The surface this antibody Fv covers on its target, Plasmid stabilization protein, is mostly helical, with aromatic and aliphatic side chains, several charged ones and a short loop.

The target sequence: MARVSFTPQAEADLYGIWSSIAADNVAAADGLYRRILHKVELAAAHPGLGAARPELSPTARILVEGRYIVIYEPQPDGVLVVAIVHGMRDVENWLS

The starting design: VH: QVQLQESGPGLVKPSQTLSLTCSFSGFSIDDPYQVLGWIRQPSGKGLEWLAYILANGLTIYNPSLKSRLTISKDTSKNQVSLKITSVTAADTAVYFCARRLDPENRYWGQGTLVTVSS VL: DIQMTQSTSSLSASVGDRVTITCRASQRIDDALAWYQQKPGKAVKLLIYYASSLKSGVPSRFSGSGSGTDYTLTISSLQQEDFATYFCQQDYKHPLTFGQGTKLEIK

A model of the two together, with the target as the first chain:
């Protein structure tokens, strides 16, 4: 019953990541996509799963999948993914 | 219901351009997270992957044939096309269009035979 | 390019037999291997993906196994409708490549 939602930015991030990998190897792109979704689904069921990052927002948390960082906000009934970035340097830049 | 249907010329003379079209139904070719493309099977030989195209228009070609291949899509007709230039007898094959939505959901058309003969 | 080798080009068996078809990759492919069934005049069907995952709707008599470079498709009790050509395919790295196929003929 836990919900996973994506902002328009997070949807664009995920597809951009998928398509860039799929240019080299579609199976690898699908693998990453499914691993990210699986971790986000776990976070929806257990909203405290990701590491807290209050410098991003008061309730922001992150998940790590390979070189990618998923930034999400816990919600009353799940999670909202707000961005997916490449590495911790890009997390800092996302804050702008 | 997902359906893929190839259309091709049947017979093409050497040195000409081979043009193939795949019509898709049951989904949009602009849906994200899928690849659409072409595979061929020469007579008495194995299958050979030719090209993929993504919803955002990015194309991926088999490097051994890349200089002769063009894959394109027409969203208004929900179609993907393949052109092969300067054909020879080696291009005689059954040509399949294909869709890969994810590792489990892979679809092939029934194939269309193209013969290159003078 | 990753070469996929199916050492047996044709194979004869009777209904009820256990059949195995092998496939070898020229390098490790991390279980990125699919098995397809091809019948004349029909669309190619996916049977197995990720080396051992059975596609939904495929009969449970089909199974896949193996790792690294060596992979196997098994049909535990051959049925009349299973007479076909079977291909392996690696989807580890472009260009995607296929085995040459194994034609299964029913005695």
């Amino acid at each position: 019953m836990a919900r996973v939602s994506f902002t328009p930015q997070a949807e664009a991030d995920l597809y951009g990541i998928w398509s860039s990998i799929a240019a080299d190897n579609v199976a690898a792109a699908d693998g990453l996509y499914r691993r990210i979704l699986h971790k986000v689904e776990l976070a929806a069921a257990h909203p405290g799963l990701g590491a807290a990052r209050p410098e991003l927002s008061p309730t922001a948390r992150i998940l790590v999948e390979g070189r990618y960082i998923v930034i999400y906000e816990p919600q009353p009934d799940g999670v909202l993914v707000v961005a997916i970035v490449h590495g911790m340097r890009d997390v800092e830049n996302w804050l702008s | 219901q997902v359906q893929l249907q190839e259309s091709g010329p049947g017979l093409v003379k050497p040195s000409q351009t081979l043009s193939l079209t795949c019509s898709f139904s049951g989904f949009s070719i602009d849906d994200p997270y899928q690849v659409l493309g072409w595979i061929r099977q020469p007579s008495g030989k194995g299958l050979e992957w030719l090209a993929y195209i993504l919803a955002n228009g990015l194309t991926i070609y088999n490097p051994s044939l890349k200089s002769r291949l063009t894959i394109s899509k027409d969203t208004s007709k929900n179609q993907v096309s393949l052109k092969i230039t300067s054909v020879t007898a080696a291009d005689t094959a059954v040509y399949f269009c294909a869709r890969r939505l994810d590792p489990e959901n892979r679809y092939w058309g029934q194939g269309t035979l193209v013969t290159v003969s003078s | 390019d990753i070469q996929m080798t199916q050492s047996t080009s044709s194979l004869s068996a009777s209904v009820g037999d256990r059949v195995t078809i092998t496939c070898r990759a020229s390098q490790r492919i991390d279980d990125a291997l699919a098995w397809y069934q091809q019948k004349p005049g029909k669309a190619v069907k996916l049977l197995i993906y990720y080396a051992s995952s059975l596609k939904s709707g495929v009969p449970s008599r089909f199974s896949g196994s193996g790792s690294g470079t060596d992979y196997t498709l098994t049909i535990s009790s051959l049925q009349q409708e299973d007479f076909a050509t079977y291909f392996c395919q690696q989807d580890y790295k472009h260009p995607l490549t296929f085995g040459q196929g194994t034609k299964l003929e029913i005695k």

Every structure and binding outcome here comes from a structure prediction model, and none is measured. Binder residues are marked HC (heavy chain) or LC (light chain), and numbering runs sequentially along each chain rather than by an antibody scheme. Each step makes its swaps on the best design so far, and they carry forward only if the prediction improves.

What happens with HC Tyr52→Phe + LC His94→Leu? Predicted affinity is lower. In the starting design, HC Tyr52 rests against target Val26, while LC His94 lies on target Asp24 and hydrogen-bonds to its backbone. Leucine's side chain cannot make that bond, a plausible cost, but the variant cannot be placed reliably and the missing tyrosine hydroxyl may also matter.

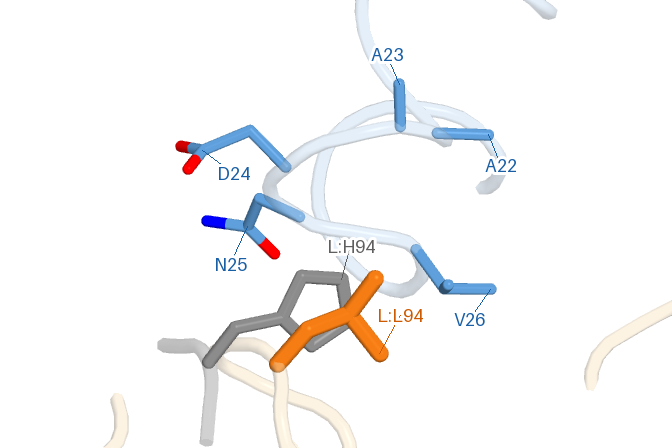
LC His94→Leu, with the old side chain gray, the new one orange, and target residues Ala22 through Val26 blue. In every panel, a dashed line is a polar contact in that particular model; the text follows the consensus of the predictions, so the two can differ.

How does HC Tyr33→Asn + HC Tyr52→Lys fare? The pair is predicted to destabilize the complex severely. HC Tyr33, in CDR-H1, nestles among target Leu14, Tyr15, Trp18 and Tyr33 and hydrogen-bonds to the backbone of target Tyr15. The new contacts are uncertain, but asparagine seems too small for that site, and lysine is an unlikely partner for the target's nonpolar Val26.

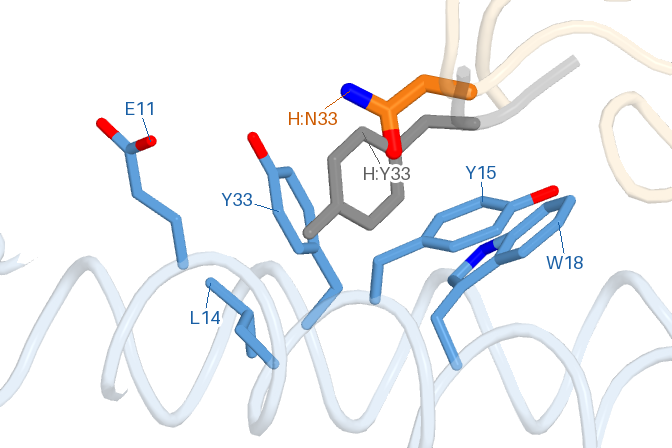
HC Tyr33→Asn, laid onto the earlier pose, among target Leu14, Tyr15, Trp18 and Tyr33.

What about HC Arg100→Trp + LC Asp91→Ile? Predicted binding is reduced. HC Arg100, in CDR-H3, leans on target Val26 and forms a salt bridge with target Asp30, whereas LC Asp91 only grazes target Asn25 and Ala27. No dependable structure emerges, though tryptophan's lack of a positive charge is a likely factor.

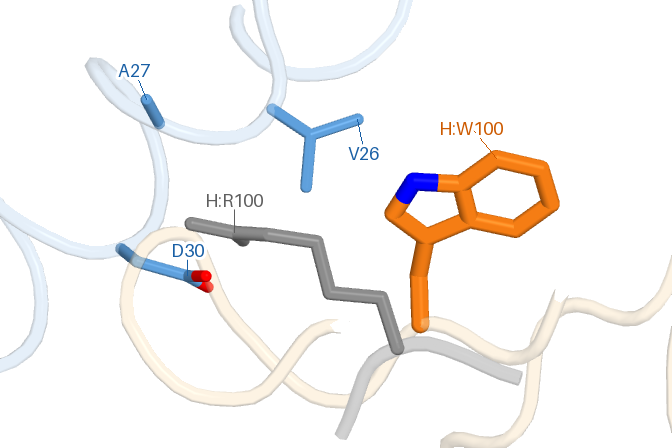
HC Arg100→Trp, overlaid on the earlier pose near target Val26, Ala27 and Asp30.

Where does HC Tyr33→Phe + HC Arg100→His + HC Asp102→Lys lead? Predicted affinity is much lower. Phenylalanine lacks the hydroxyl that reaches the backbone of target Tyr15, and histidine, mostly uncharged, is a weaker partner for target Asp30, which HC Asp102 merely brushes. With the new arrangement unresolved, none of the three can be singled out.

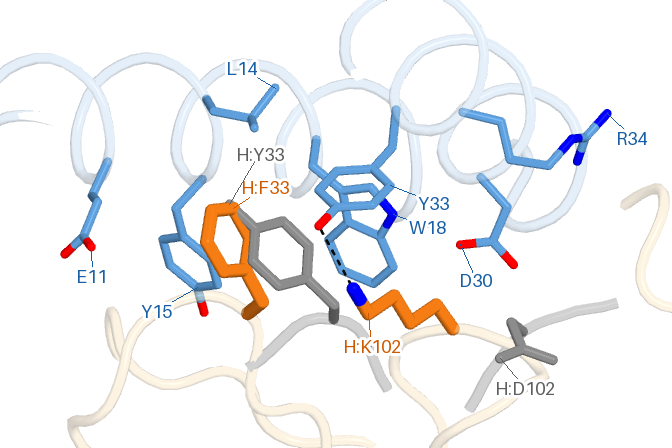
HC Tyr33→Phe and HC Asp102→Lys, with target Tyr15, Trp18, Asp30 and Arg34.

What comes of HC Tyr33→Ile + HC Asp102→Arg? It is predicted to be strongly deleterious. Isoleucine offers neither the ring nor the hydrogen bond that HC Tyr33 brings to target Tyr15. Arginine might be expected to suit nearby target Asp30, but the model gives no trustworthy geometry in which to check.

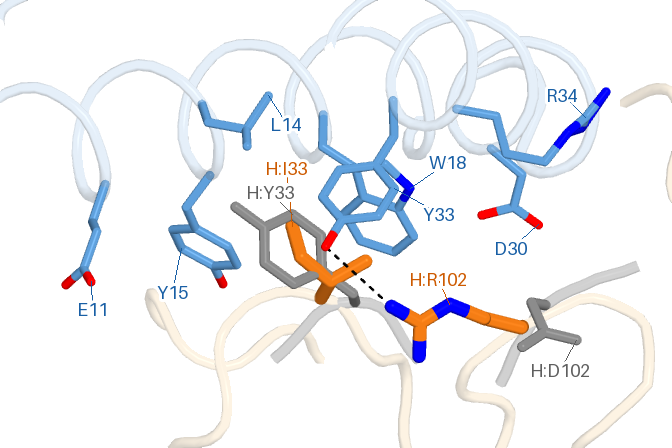
HC Tyr33→Ile and HC Asp102→Arg, with target Leu14, Tyr15, Trp18 and Asp30.

How does the complex respond to HC Tyr33→Phe + HC Ala55→Pro? These swaps are predicted to diminish binding. The first removes the hydroxyl bonded to target Tyr15, a residue that HC Ala55 hardly reaches. Proline could also distort CDR-H2, but the binder's placement is too uncertain to tell.

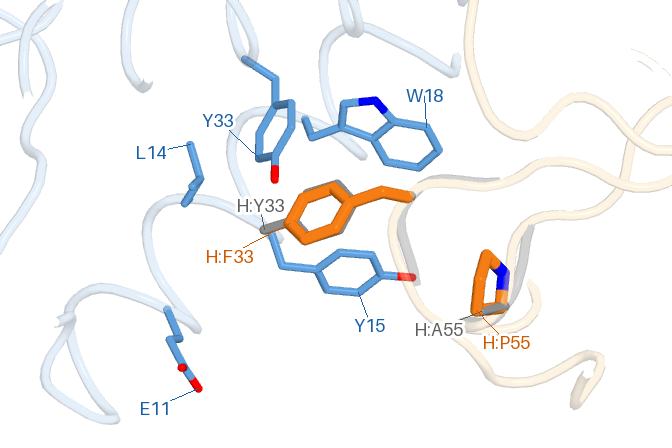
HC Tyr33→Phe and HC Ala55→Pro around target Leu14, Tyr15 and Trp18.

What is the effect of HC Arg100→His + LC Tyr50→His? Predicted binding is sharply reduced. LC Tyr50, in CDR-L2, has no consistent target contact at this stage, so suspicion falls on losing the salt bridge from HC Arg100 to target Asp30. That remains an inference, since the variant settles into no clear position.

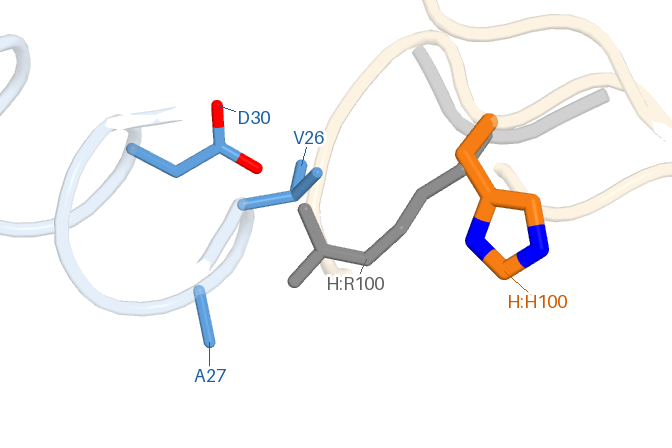
HC Arg100→His, superimposed on the earlier pose beside target Val26, Ala27 and Asp30.

And HC Val35→Tyr + HC Asn56→Ile? The combination is predicted to destabilize the complex greatly, so the starting design still stands. HC Val35 touches target Val26, and HC Asn56 lies against target Tyr15. Tyrosine may be too bulky for the space valine occupies, although there is no reliable model of the new contacts.

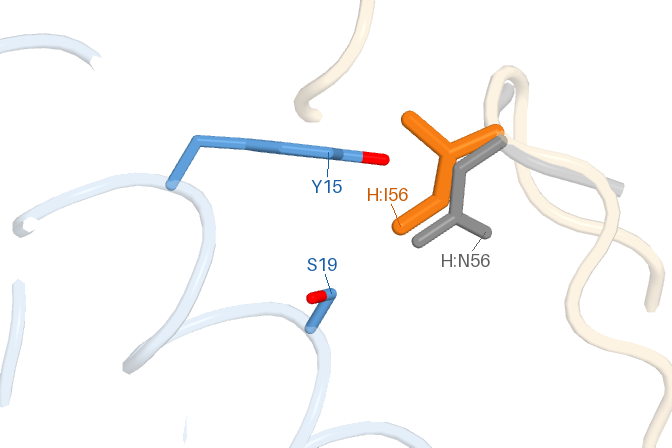
HC Asn56→Ile, laid onto the earlier pose next to target Tyr15 and Ser19.

What follows from HC Pro32→Arg + HC Leu58→Gln + LC Tyr92→Asn? Predicted affinity is higher, and this becomes the best design so far. HC Arg32 lies on target Tyr15 as proline does, and LC Asn92 keeps the backbone hydrogen bond to target Asn25. HC Gln58 skims target Ser19 and Ala23, where leucine makes no lasting contact. Elsewhere, LC Tyr50 now meets target Arg34, and LC His94 bonds backbone to backbone with target Asp24. The gain may reflect better overall seating, and no single swap can claim it.

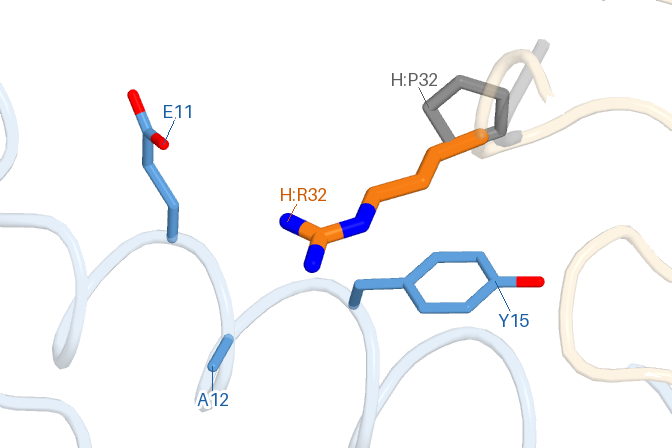
HC Pro32→Arg beside target Glu11, Ala12 and Tyr15.

How does HC Asp102→Leu + LC Asn92→Met turn out? It is predicted to diminish binding greatly. HC Asp102 has only a glancing contact with target Asp30, and LC Asn92 bonds to target Asn25 through its backbone, as methionine also could. These contacts do not explain the loss, and the variant's own cannot be read with confidence.

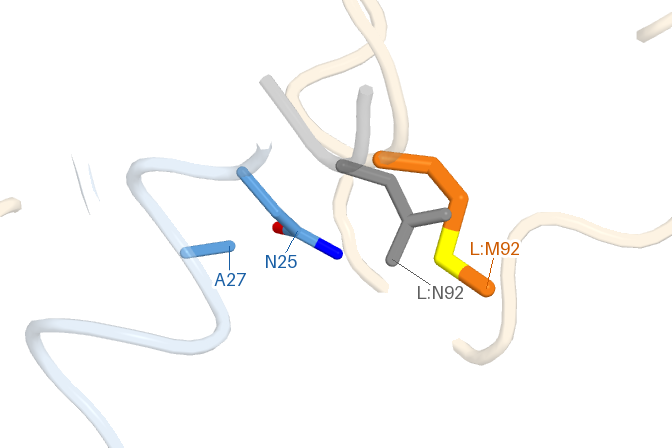
LC Asn92→Met, overlaid on the earlier pose near target Asn25 and Ala27.

What does HC Arg100→His + LC Asn92→Ser do? Predicted binding is reduced. LC Ser92 preserves the backbone bond to target Asn25, but HC His100 leaves target Val26 and offers target Asp30 a hydrogen bond in place of the salt bridge. Among other shifts, HC Pro103 loses target Asp30, while HC Val35 gains packing against target Trp18 and Val26. That added packing apparently fails to offset the looser hold on the acidic residue.

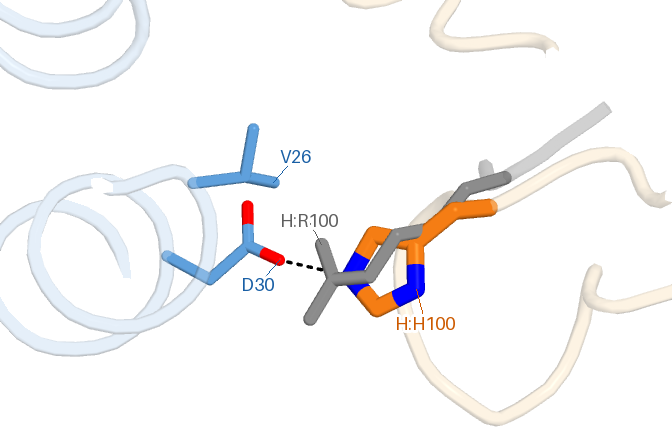
HC Arg100→His with target Val26 and Asp30.

What results from HC Arg32→Tyr + HC Tyr33→Phe + LC His94→Leu? Predicted affinity is far lower. Both HC positions engage target Tyr15 before the swaps, and LC His94 engages target Asp24. The model cannot place this variant securely, so the lost hydroxyl of HC Tyr33 is just one candidate cause.

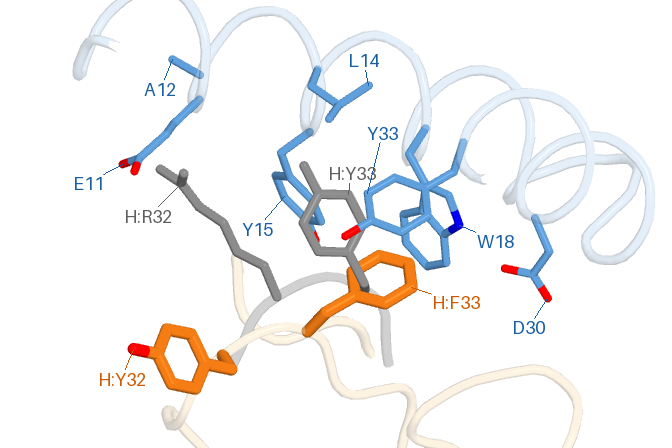
HC Tyr33→Phe and HC Arg32→Tyr, laid onto the earlier pose around target Leu14, Tyr15 and Trp18.

How about HC Arg32→Pro + HC Leu101→Tyr + LC Asn92→Tyr? This step is predicted to be deleterious. The two restored starting residues keep their contacts with target Tyr15 and Asn25, and HC position 101 has no steady partner either way. HC Asn56 gains a hydrogen bond to target Ser19, but the backbone-to-backbone bond between LC His94 and target Asp24 disappears. The reversions may therefore undo part of the earlier seating.

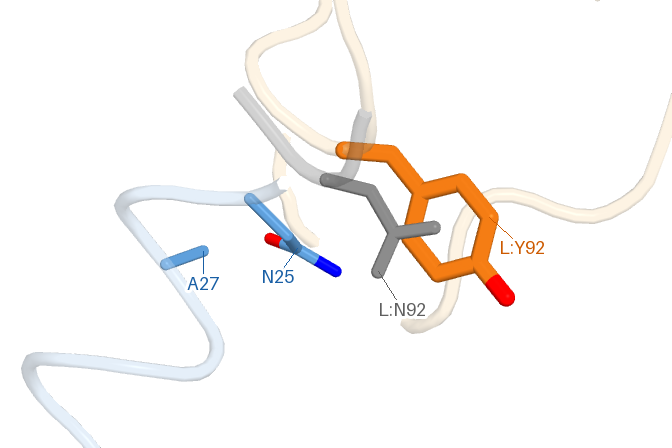
LC Asn92→Tyr beside target Asn25 and Ala27.

Where does HC Arg32→Pro + HC Tyr33→Phe leave the design? Predicted binding is greatly reduced. HC Pro32 still meets target Tyr15, and HC Phe33 retains the tyrosine's packing partners. The side-chain hydrogen bond to the backbone of target Tyr15 is gone, although HC Asn56 gains a backbone bond to that residue. Since the same proline accompanies a smaller loss in the previous step, the hydroxyl probably matters even when the ring fits.

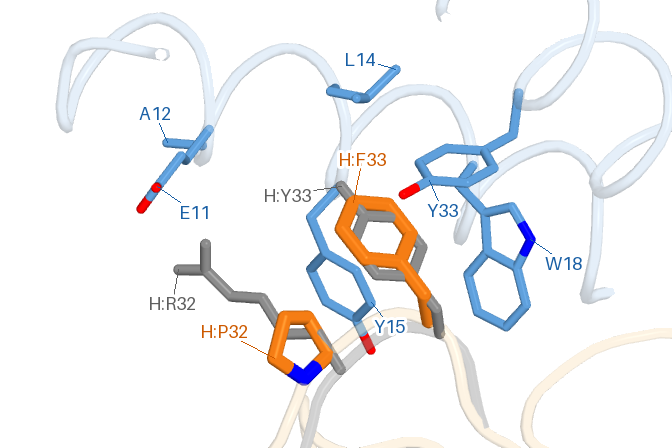
HC Tyr33→Phe and HC Arg32→Pro among target Leu14, Tyr15, Trp18 and Tyr33.

What happens with HC Ala55→Phe + LC Asp91→Trp? The pair is predicted to destabilize the complex markedly. HC Ala55 sits at the edge of target Tyr15, and in the best design so far LC Asp91 bonds backbone to backbone with target Ala27. Large rings could obstruct such a close approach, but the variant's structure is too doubtful to confirm it.

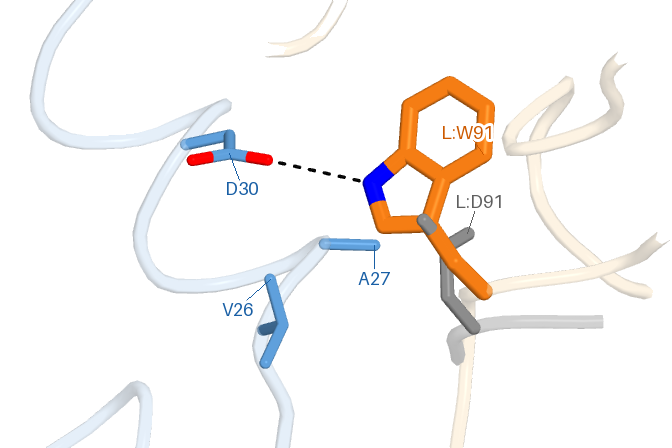
LC Asp91→Trp near target Val26, Ala27 and Asp30.

How does HC Leu54→Ser + LC Tyr50→Gln play out? Predicted affinity is much lower. HC Leu54 covers target Trp18 and Ser19, whereas serine meets target Ala23. LC Gln50 still lies against target Arg34 but lacks the tyrosine's hydrogen bond to it. The whole binder shifts, picking up other contacts while HC Arg32 loses its packing on target Tyr15 and HC Tyr33 its bond to that residue. One or both replaced side chains seem to keep the binder aligned.

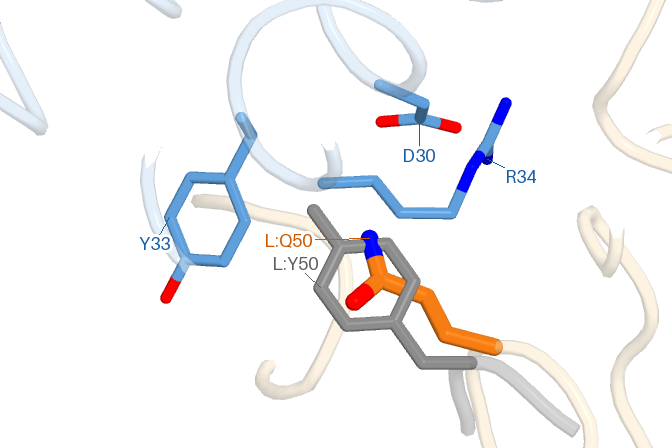
LC Tyr50→Gln, with the old binder laid onto the new pose, near target Asp30, Tyr33 and Arg34.

What comes of HC Ile29→Val + LC Lys93→Gly? The swaps are predicted to boost binding, and both carry forward. HC position 29 makes no regular target contact with either residue. LC Lys93 gives up a salt bridge with target Asp24, leaving glycine just within reach of target Asp24 and Asn25, and LC Tyr50 loses its packing against target Arg34. The contacts do not account for the gain, though glycine might let CDR-L3 relax.

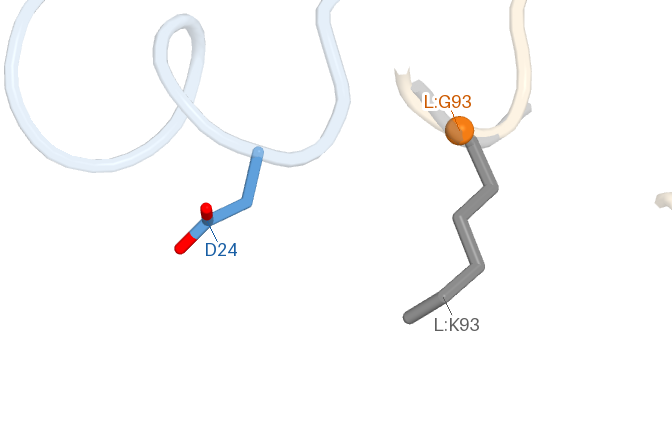
LC Lys93→Gly next to target Asp24.

What is the effect of HC Val35→Leu + HC Leu101→Lys? Predicted binding is improved, and both swaps are kept. Where HC Val35 now only grazes target Trp18 and Val26, the longer leucine packs against both. Filling that hydrophobic gap is a plausible explanation, but HC Lys101, which like its predecessor has no steady target contact, could contribute indirectly.

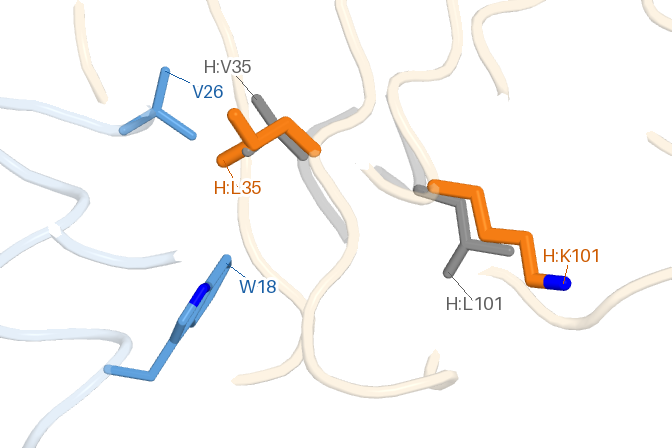
HC Val35→Leu and HC Leu101→Lys, with target Trp18 and Val26.

The best design overall carries HC Ile29→Val + HC Pro32→Arg + HC Val35→Leu + HC Leu58→Gln + HC Leu101→Lys + LC Tyr92→Asn + LC Lys93→Gly. Its predicted affinity is far higher than that of the starting design, and its interface is modelled with confidence.

Its sequence: VH: QVQLQESGPGLVKPSQTLSLTCSFSGFSVDDRYQLLGWIRQPSGKGLEWLAYILANGQTIYNPSLKSRLTISKDTSKNQVSLKITSVTAADTAVYFCARRKDPENRYWGQGTLVTVSS VL: DIQMTQSTSSLSASVGDRVTITCRASQRIDDALAWYQQKPGKAVKLLIYYASSLKSGVPSRFSGSGSGTDYTLTISSLQQEDFATYFCQQDNGHPLTFGQGTKLEIK

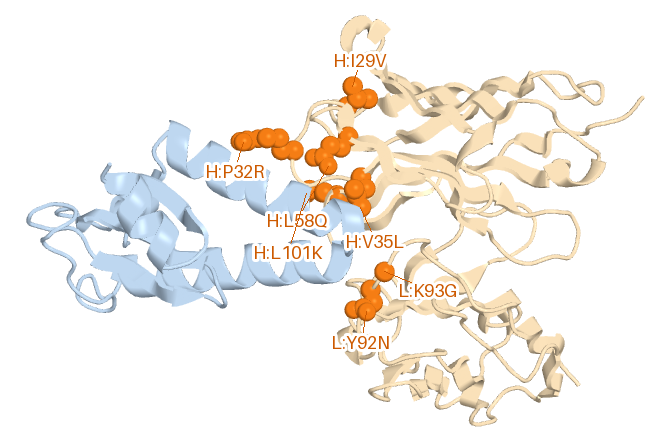
The whole final complex, with the target pale blue, the binder pale orange, and side chains that differ from the start as orange spheres.

Against this target, the predictions favor a binder that covers the aromatic patch while hydrogen-bonding to the backbone beside it. Tyrosine at HC 33 does both, lying against target Tyr15, Trp18 and Tyr33. Medium-sized aliphatic side chains suit the neighboring surface: HC Leu35 spans target Trp18 and Val26, HC Leu54 covers target Trp18 and Ser19, and HC Ile60 meets target Ala23. HC Arg32 and HC Asn56 add contact with target Tyr15.

Opposite target Asp30, the predictions favor a long, positively charged arginine at HC 100, with HC Pro103 alongside. LC Asp91 and LC Asn92 bond to target Ala27 and Asn25 through their backbones, so loop shape probably counts there. LC His94 supplies a polar ring that lies on target Asp24 and bonds to the backbone of target Ala22.

The predictions disfavor every tested combination that replaces HC Tyr33, even with phenylalanine, or that replaces HC Arg100, HC Asp102 or LC His94. They also disfavor those that shrink HC Leu54 to serine or put large rings at HC 35, HC 55 or LC 91. Because every step changes several residues together, each of these preferences is an inference from the pattern.